# Designing a minibinder for ribosomal protein uL22

The target was large ribosomal subunit protein uL22 from Spirochaetota.

Target sequence: MEAKKGYKAFAKNLPMSPFKIRPIADNIRRKPYSEAIAILENLPNKGAKFLKKVIQSAAANALNQNNMLDEDSLYIKELMVDGGPIQKRMWPRSRGRADRLLKRSSHISVVVEEIGAGE

Starting minibinder sequence: SDFIEFLIRLVMRRLLRRGEPDVEKLARIVKRLKDWAVERMEDPRERERALRYYRKIMELLEEQMRNFDRERAVRRLREILREYLRDQ

Predicted structure:
Amino acid sequence: MEAKKGYKAFAKNLPMSPFKIRPIADNIRRKPYSEAIAILENLPNKGAKFLKKVIQSAAANALNQNNMLDEDSLYIKELMVDGGPIQKRMWPRSRGRADRLLKRSSHISVVVEEIGAGE
Amino acid sequence: SDFIEFLIRLVMRRLLRRGEPDVEKLARIVKRLKDWAVERMEDPRERERALRYYRKIMELLEEQMRNFDRERAVRRLREILREYLRDQ
Repeated sequence: MEAKKGYKAFAKNLPMSPFKIRPIADNIRRKPYSEAIAILENLPNKGAKFLKKVIQSAAANALNQNNMLDEDSLYIKELMVDGGPIQKRMWPRSRGRADRLLKRSSHISVVVEEIGAGE
Repeated sequence: SDFIEFLIRLVMRRLLRRGEPDVEKLARIVKRLKDWAVERMEDPRERERALRYYRKIMELLEEQMRNFDRERAVRRLREILREYLRDQ
């Protein structure tokens, strides 16, 4: 028996907290590719744009590796949003005080697969 | 908000692409999407309703395989969508 491999894409070190991306990712995980894209296009925030780009990259990889595929036959098999590196910054303030600022980043991993491929 | 609305909009988008659409391929895609979605519907009443509108979409696609008419297809799809949304 052959294990069916999905088609992957990654986006690393995105300048956004994973806490802002994960709720959006939860709404589109395991949906058909075209439905996920339509949902993301109707959201005005940057997290949706990051998800759309990486999901489109996974679909492009699928079509490049098997030109018999149709993007409308793909679904989002896996979608993971991980925390990336945290940058700690010190900003000077008046009166000699400095604030600490945390800049969070995210990694997005996507696997798309053809619907019904296990037949 | 749901699968049938998505399906109608997908069909419309494909039929509006430049050039002559491969309606037979589109019908196969729609059938695979329907099988995938129906398997995930737990409510039998929701499933039966989805299948009713899926059949309307497929009737249109079968007609369009014989005699493609983009304007008529889009008009029928809008009618099906309107019926579907009212039926909720």

All structures and binding effects described here came from computation, not from measurement.

## Helix 1 and the target's acidic loop

The first candidate, R14E, underperformed the starting design in silico by a wide margin. R14, on the binder's first helix, had formed salt bridges with target D70 and D72, and with glutamate there the complex could not be modelled with confidence. Placing a negative charge beside these aspartates probably turned attraction into repulsion.

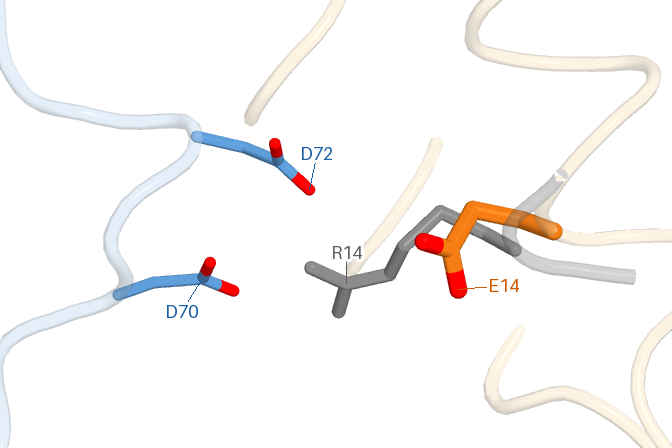
R14E beside target D70 and D72, with the old side chain in gray, the new one in orange and target residues in blue. Here and below, any dashes link polar atoms that lie close in one sampled model; a bond that most other predictions lack is treated as absent in the text.

L10R was predicted to diminish binding sharply. Binder L10, one helical turn from R14, had rested against target D72, and the arginine version had no reliable placement. A positive charge might seem suited to an aspartate, but this spot may need a compact, nonpolar side chain.

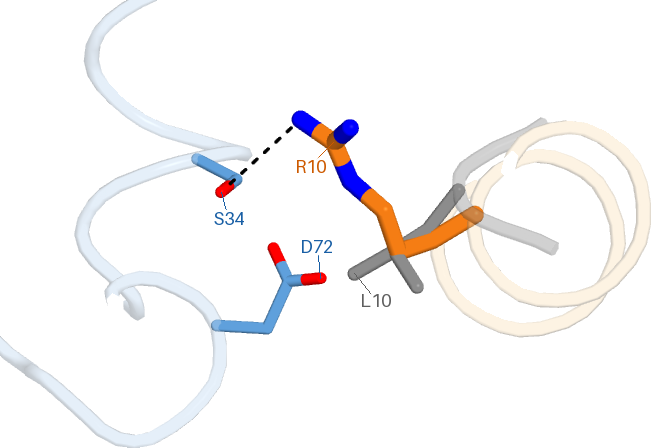
L10R near target S34 and D72.

F6Y+R13K underperformed the starting design in silico. Binder Y6 lay against target P32, S34 and E35 as the phenylalanine had, and K13 kept the arginine's salt bridge to target D72. These unchanged contacts did not explain the decline, and neither substitution was tested alone.

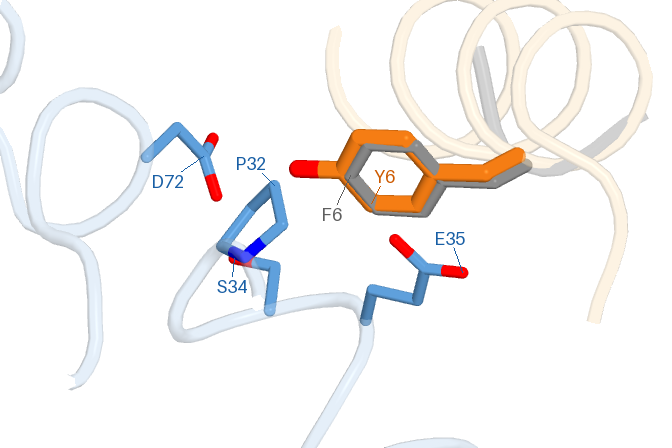
F6Y with target P32, S34, E35 and D72.

## The contacts of helices 1 and 2

R32K left predicted binding about the same. On helix 2, the arginine had leaned on target E114, formed a salt bridge with it and donated a hydrogen bond to the backbone of target I115. Lysine only grazed those residues, which suggested that the arginine's interactions contributed little overall. The starting design remained the best design so far.

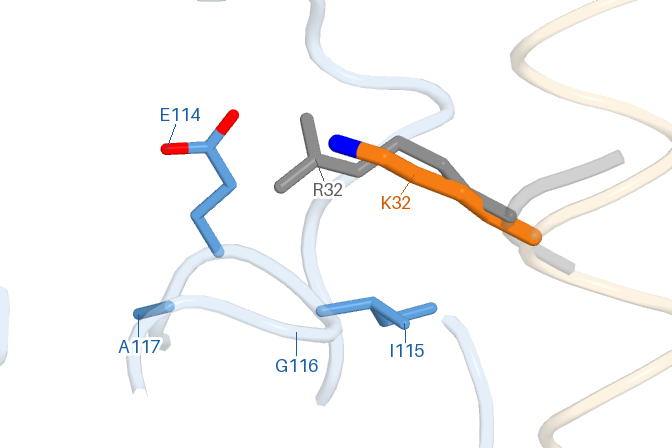
R32K near target E114 and I115.

The candidate F6Y+R13G+R14K+R32F fell far short in silico, and its position on the target was uncertain. Glycine removed the side chain that had paired with target D72 and may have loosened helix 1, while phenylalanine could not form a salt bridge with target E114. The changes at binder positions 6 and 14 could also have contributed.

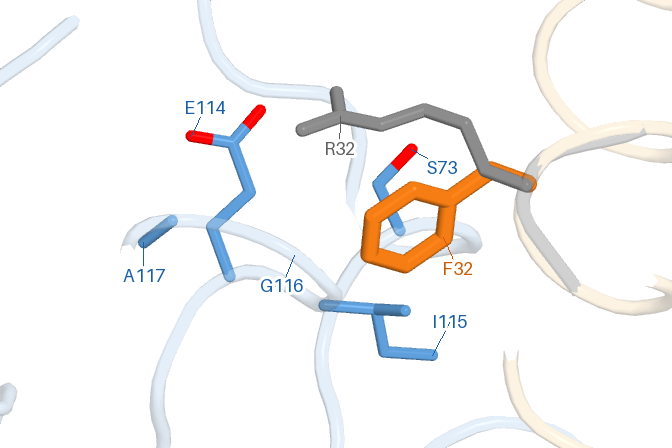
R32F near target E114 and I115, with the variant laid onto the earlier design's pose.

For L10Y+R17N, the prediction was a large loss of binding, with no dependable model of the complex. Binder R17, in a loop, had only brushed target E71 and D72, whereas L10 sat firmly against D72. Tyrosine, like arginine earlier, may have been too large for position 10, although its effect could not be separated from that of R17N.

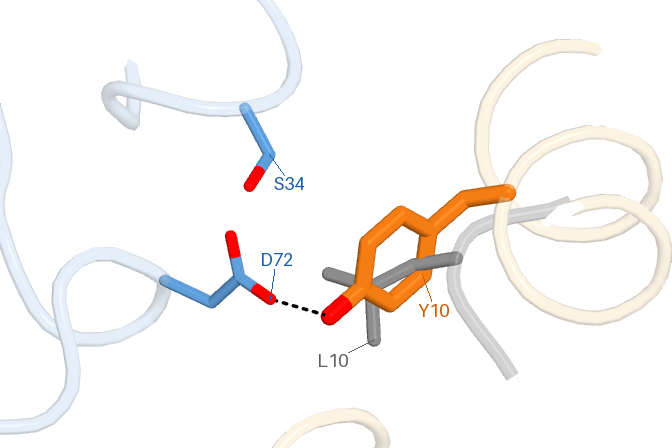
L10Y near target S34 and D72.

R17H+R32P was predicted to diminish binding. Binder H17 made no lasting contact, and the new proline kept only a faint touch on target I115. Since lysine had given up the same interactions at position 32 without evident cost, distortion of helix 2 by proline was a plausible cause, as was the lost charge at position 17.

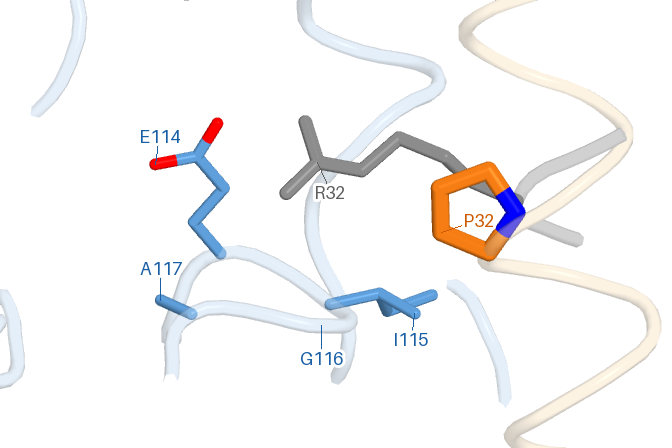
R32P near target E114 and I115.

## Helix 2 and the surface around target P32

W36F outperformed the starting design in silico. The tryptophan on helix 2 had packed against target R30, P32 and I115. Phenylalanine kept these partners and added target Y75, although binder F6 lost its contact with target P32. The smaller ring apparently fitted better among the proline, isoleucine and tyrosine side chains. This candidate became the best design so far.

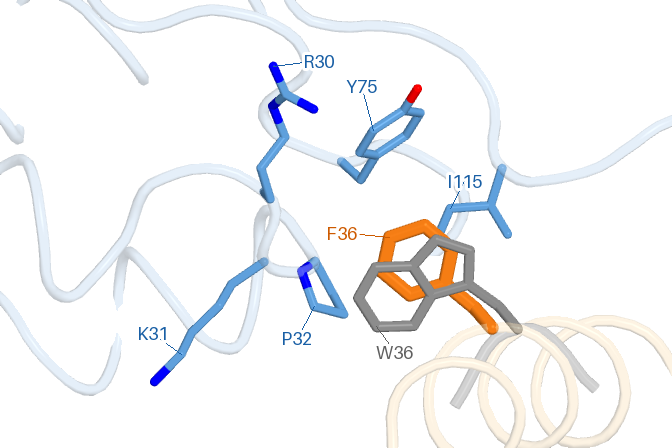
W36F among target R30, K31, P32, Y75 and I115.

Added to that design, R32K+A37S was predicted to boost binding, and both substitutions were carried forward. In this background, binder K32 preserved the salt bridge to target E114. Binder A37 had made no consistent contact, while serine lightly touched target P32 and E35. R32K had been neutral before, but that was with tryptophan at position 36, so the gain could not be assigned to serine alone.

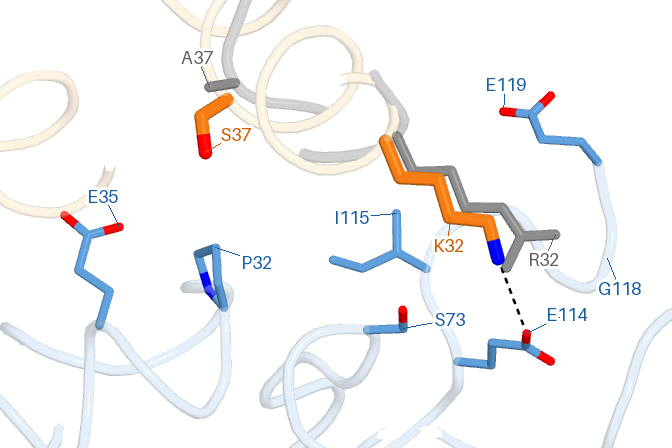
R32K+A37S with target P32, E35, E114 and I115.

With F36Q, the design underperformed heavily in silico. In the best design so far, the binder's ring contacted target R30, K31, P32, Y75 and I115, and glutamine retained only Y75. Binder K32 and L33 settled against target I115, but K32 lost its salt bridge to target E114. A flexible, polar side chain seemed a poor replacement for a broad hydrophobic face.

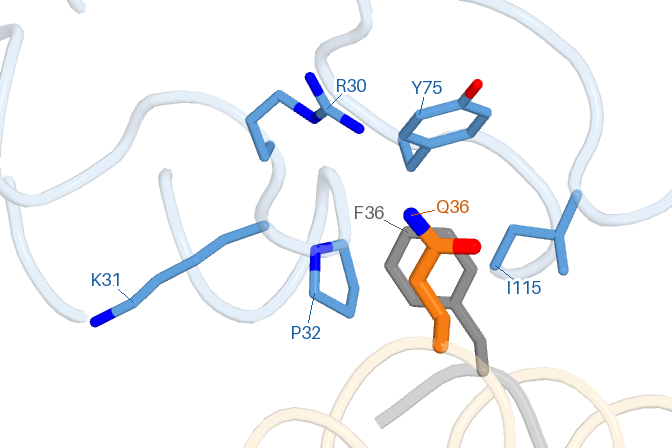
F36Q with target R30, K31, P32, Y75 and I115.

## The central contacts and their surroundings

A steep drop in binding was predicted for F3W+L10D+R17K+L33I, which yielded no trustworthy binding arrangement. Binder F3 and R17 had been marginal contacts with target E35 and D72, respectively, while L33 had packed against target P32. L10D put a negative charge where leucine had met target D72, making repulsion a reasonable suspect. Every candidate that replaced L10 fared much worse, but here the other substitutions may have shared the blame.

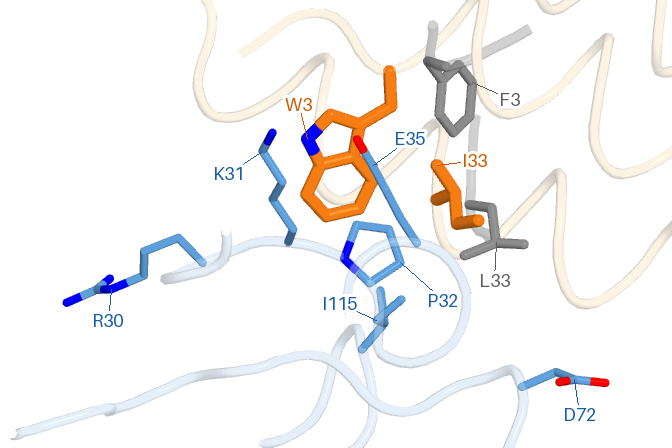
F3W and L33I near target P32, E35 and I115.

E5R made no appreciable difference in silico and was not kept. Neither glutamate nor arginine at this helix 1 position stayed in contact with the target. Unlike position 14, it tolerated a charge reversal, presumably because it had no partner across the interface.

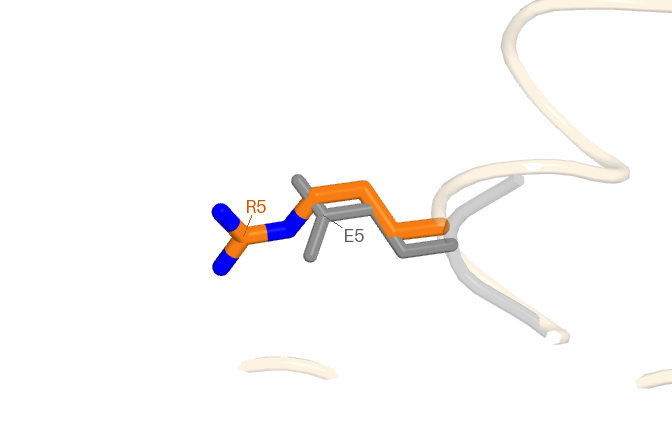
E5R, with no target residue close enough to be drawn.

F36K underperformed the best design so far in silico, though less severely than F36Q had. Lysine likewise held on to target Y75 alone, and the salt bridge from binder K32 to target E114 disappeared. New packing of binder F6 on target P32, and of binder K32 and L33 on target I115, evidently did not compensate. Both polar replacements pointed to the value of the ring's packing.

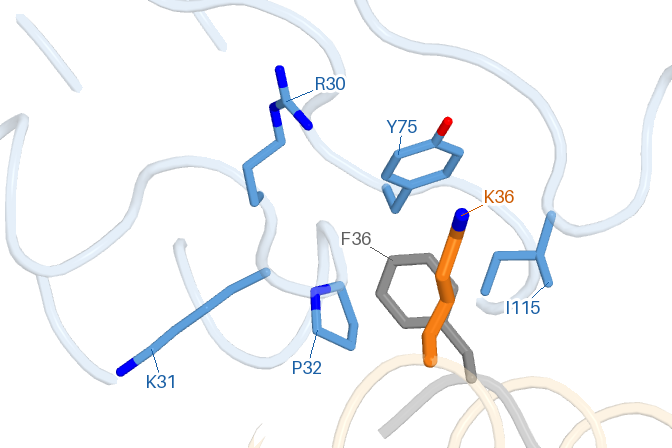
F36K with target R30, K31, P32, Y75 and I115.

Predicted binding was essentially unchanged by E59A, which was not carried forward. This position on the binder's third helix had no persistent target contact with either side chain, so removing its charge probably left the interface undisturbed.

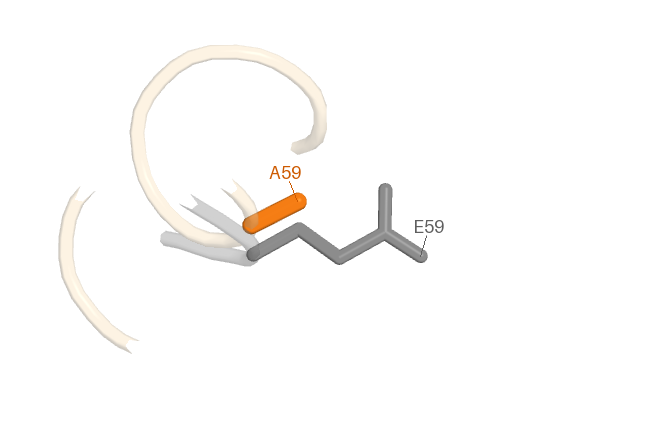
E59A, with no target residue near enough to be shown.

R14Y+I29K+F36I+R40T was predicted to diminish binding greatly, and the binder could not be placed reliably. Binder R14 had paired with target D70 and D72, I29 had packed against the same aspartates, F36 had covered the surface around target P32, and R40 had hydrogen-bonded to the backbone of target R30. With both ends of the interface altered together, no single cause could be identified.

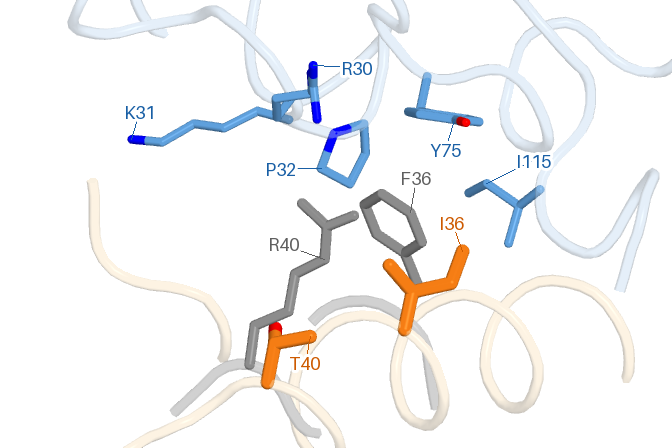
F36I and R40T near target R30, P32 and Y75, with the variant laid onto the earlier design's pose.

## Positions outside the contact surface

The candidate E5R+L60V roughly matched the best design so far in silico, and was not adopted. Neither binder position, on helices 1 and 3, engaged the target steadily before or after. As E5R alone had been neutral, shortening leucine to valine also appeared to matter little.

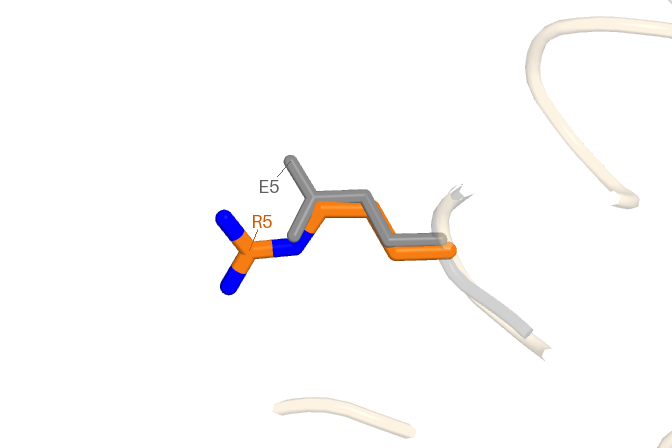
E5R, with no target residue within drawing distance.

I4M+E39P+L60V+R76E outperformed the best design so far in silico, and all four substitutions were kept. They lay on binder helices 1, 2, 3 and 4, respectively, and none made steady target contact before or after. Elsewhere, binder F3 now packed against target E35. A small adjustment of the helices might have brought it closer, but the contacts did not reveal which substitution mattered.

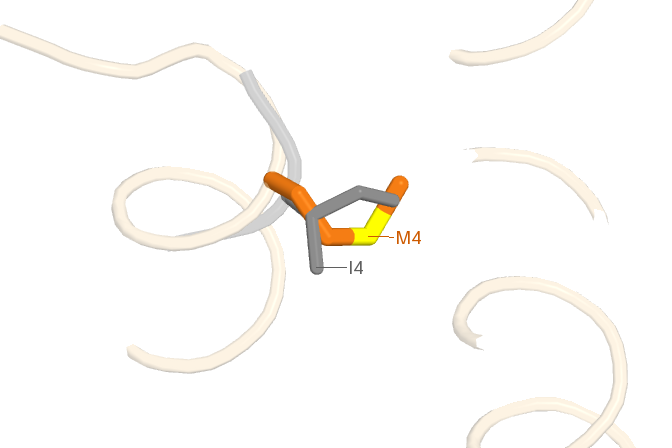
I4M, with no target residue close enough to appear.

## What the target asks of a binder

That last candidate was the best overall, carrying I4M+R32K+W36F+A37S+E39P+L60V+R76E. It outperformed the starting design in silico by a wide margin, and its interface was modelled with confidence.

Final sequence: SDFMEFLIRLVMRRLLRRGEPDVEKLARIVKKLKDFSVPRMEDPRERERALRYYRKIMEVLEEQMRNFDRERAVRELREILREYLRDQ

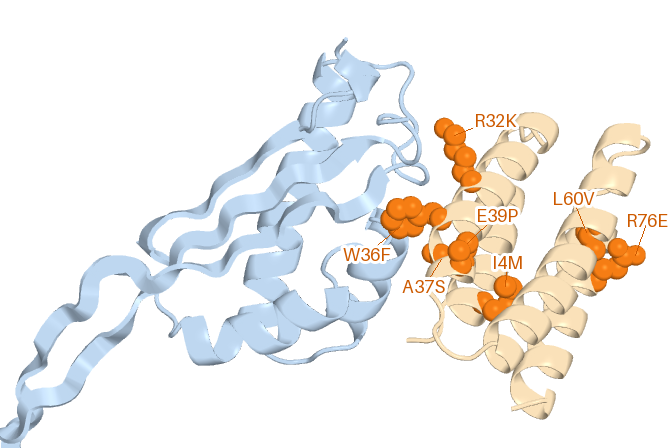
The final complex, with the target in pale blue, the binder in pale orange and side chains that differ from the start as orange spheres.

At the target's acidic loop, the predictions favored positive charge alongside compact hydrophobic packing. Binder R13, R14 and K25 supplied salt bridges to target D70 or D72, while binder L10 and I29 packed against this loop. The evidence was most direct for R14 and L10, since K25 was never varied and R13 and I29 changed only in combinations.

Around target P32, Y75 and I115, the predictions favored phenylalanine at binder position 36, ahead of tryptophan, lysine and glutamine. Binder L33 added packing on target P32, and binder F3 and F6 rested on the nearby target helix at E35. At binder position 32, either lysine or arginine could pair with target E114. Binder R40 ended up near the like charge of target R30, so it was not a clear asset.

The predictions argued against a negative charge at binder position 14, bulky or charged replacements for L10, and polar side chains at position 36. Proline at position 32 was also suspect, although the best design carried one at position 39. Binder positions 5, 59 and 60, which made no steady contact with the target, appeared tolerant of change.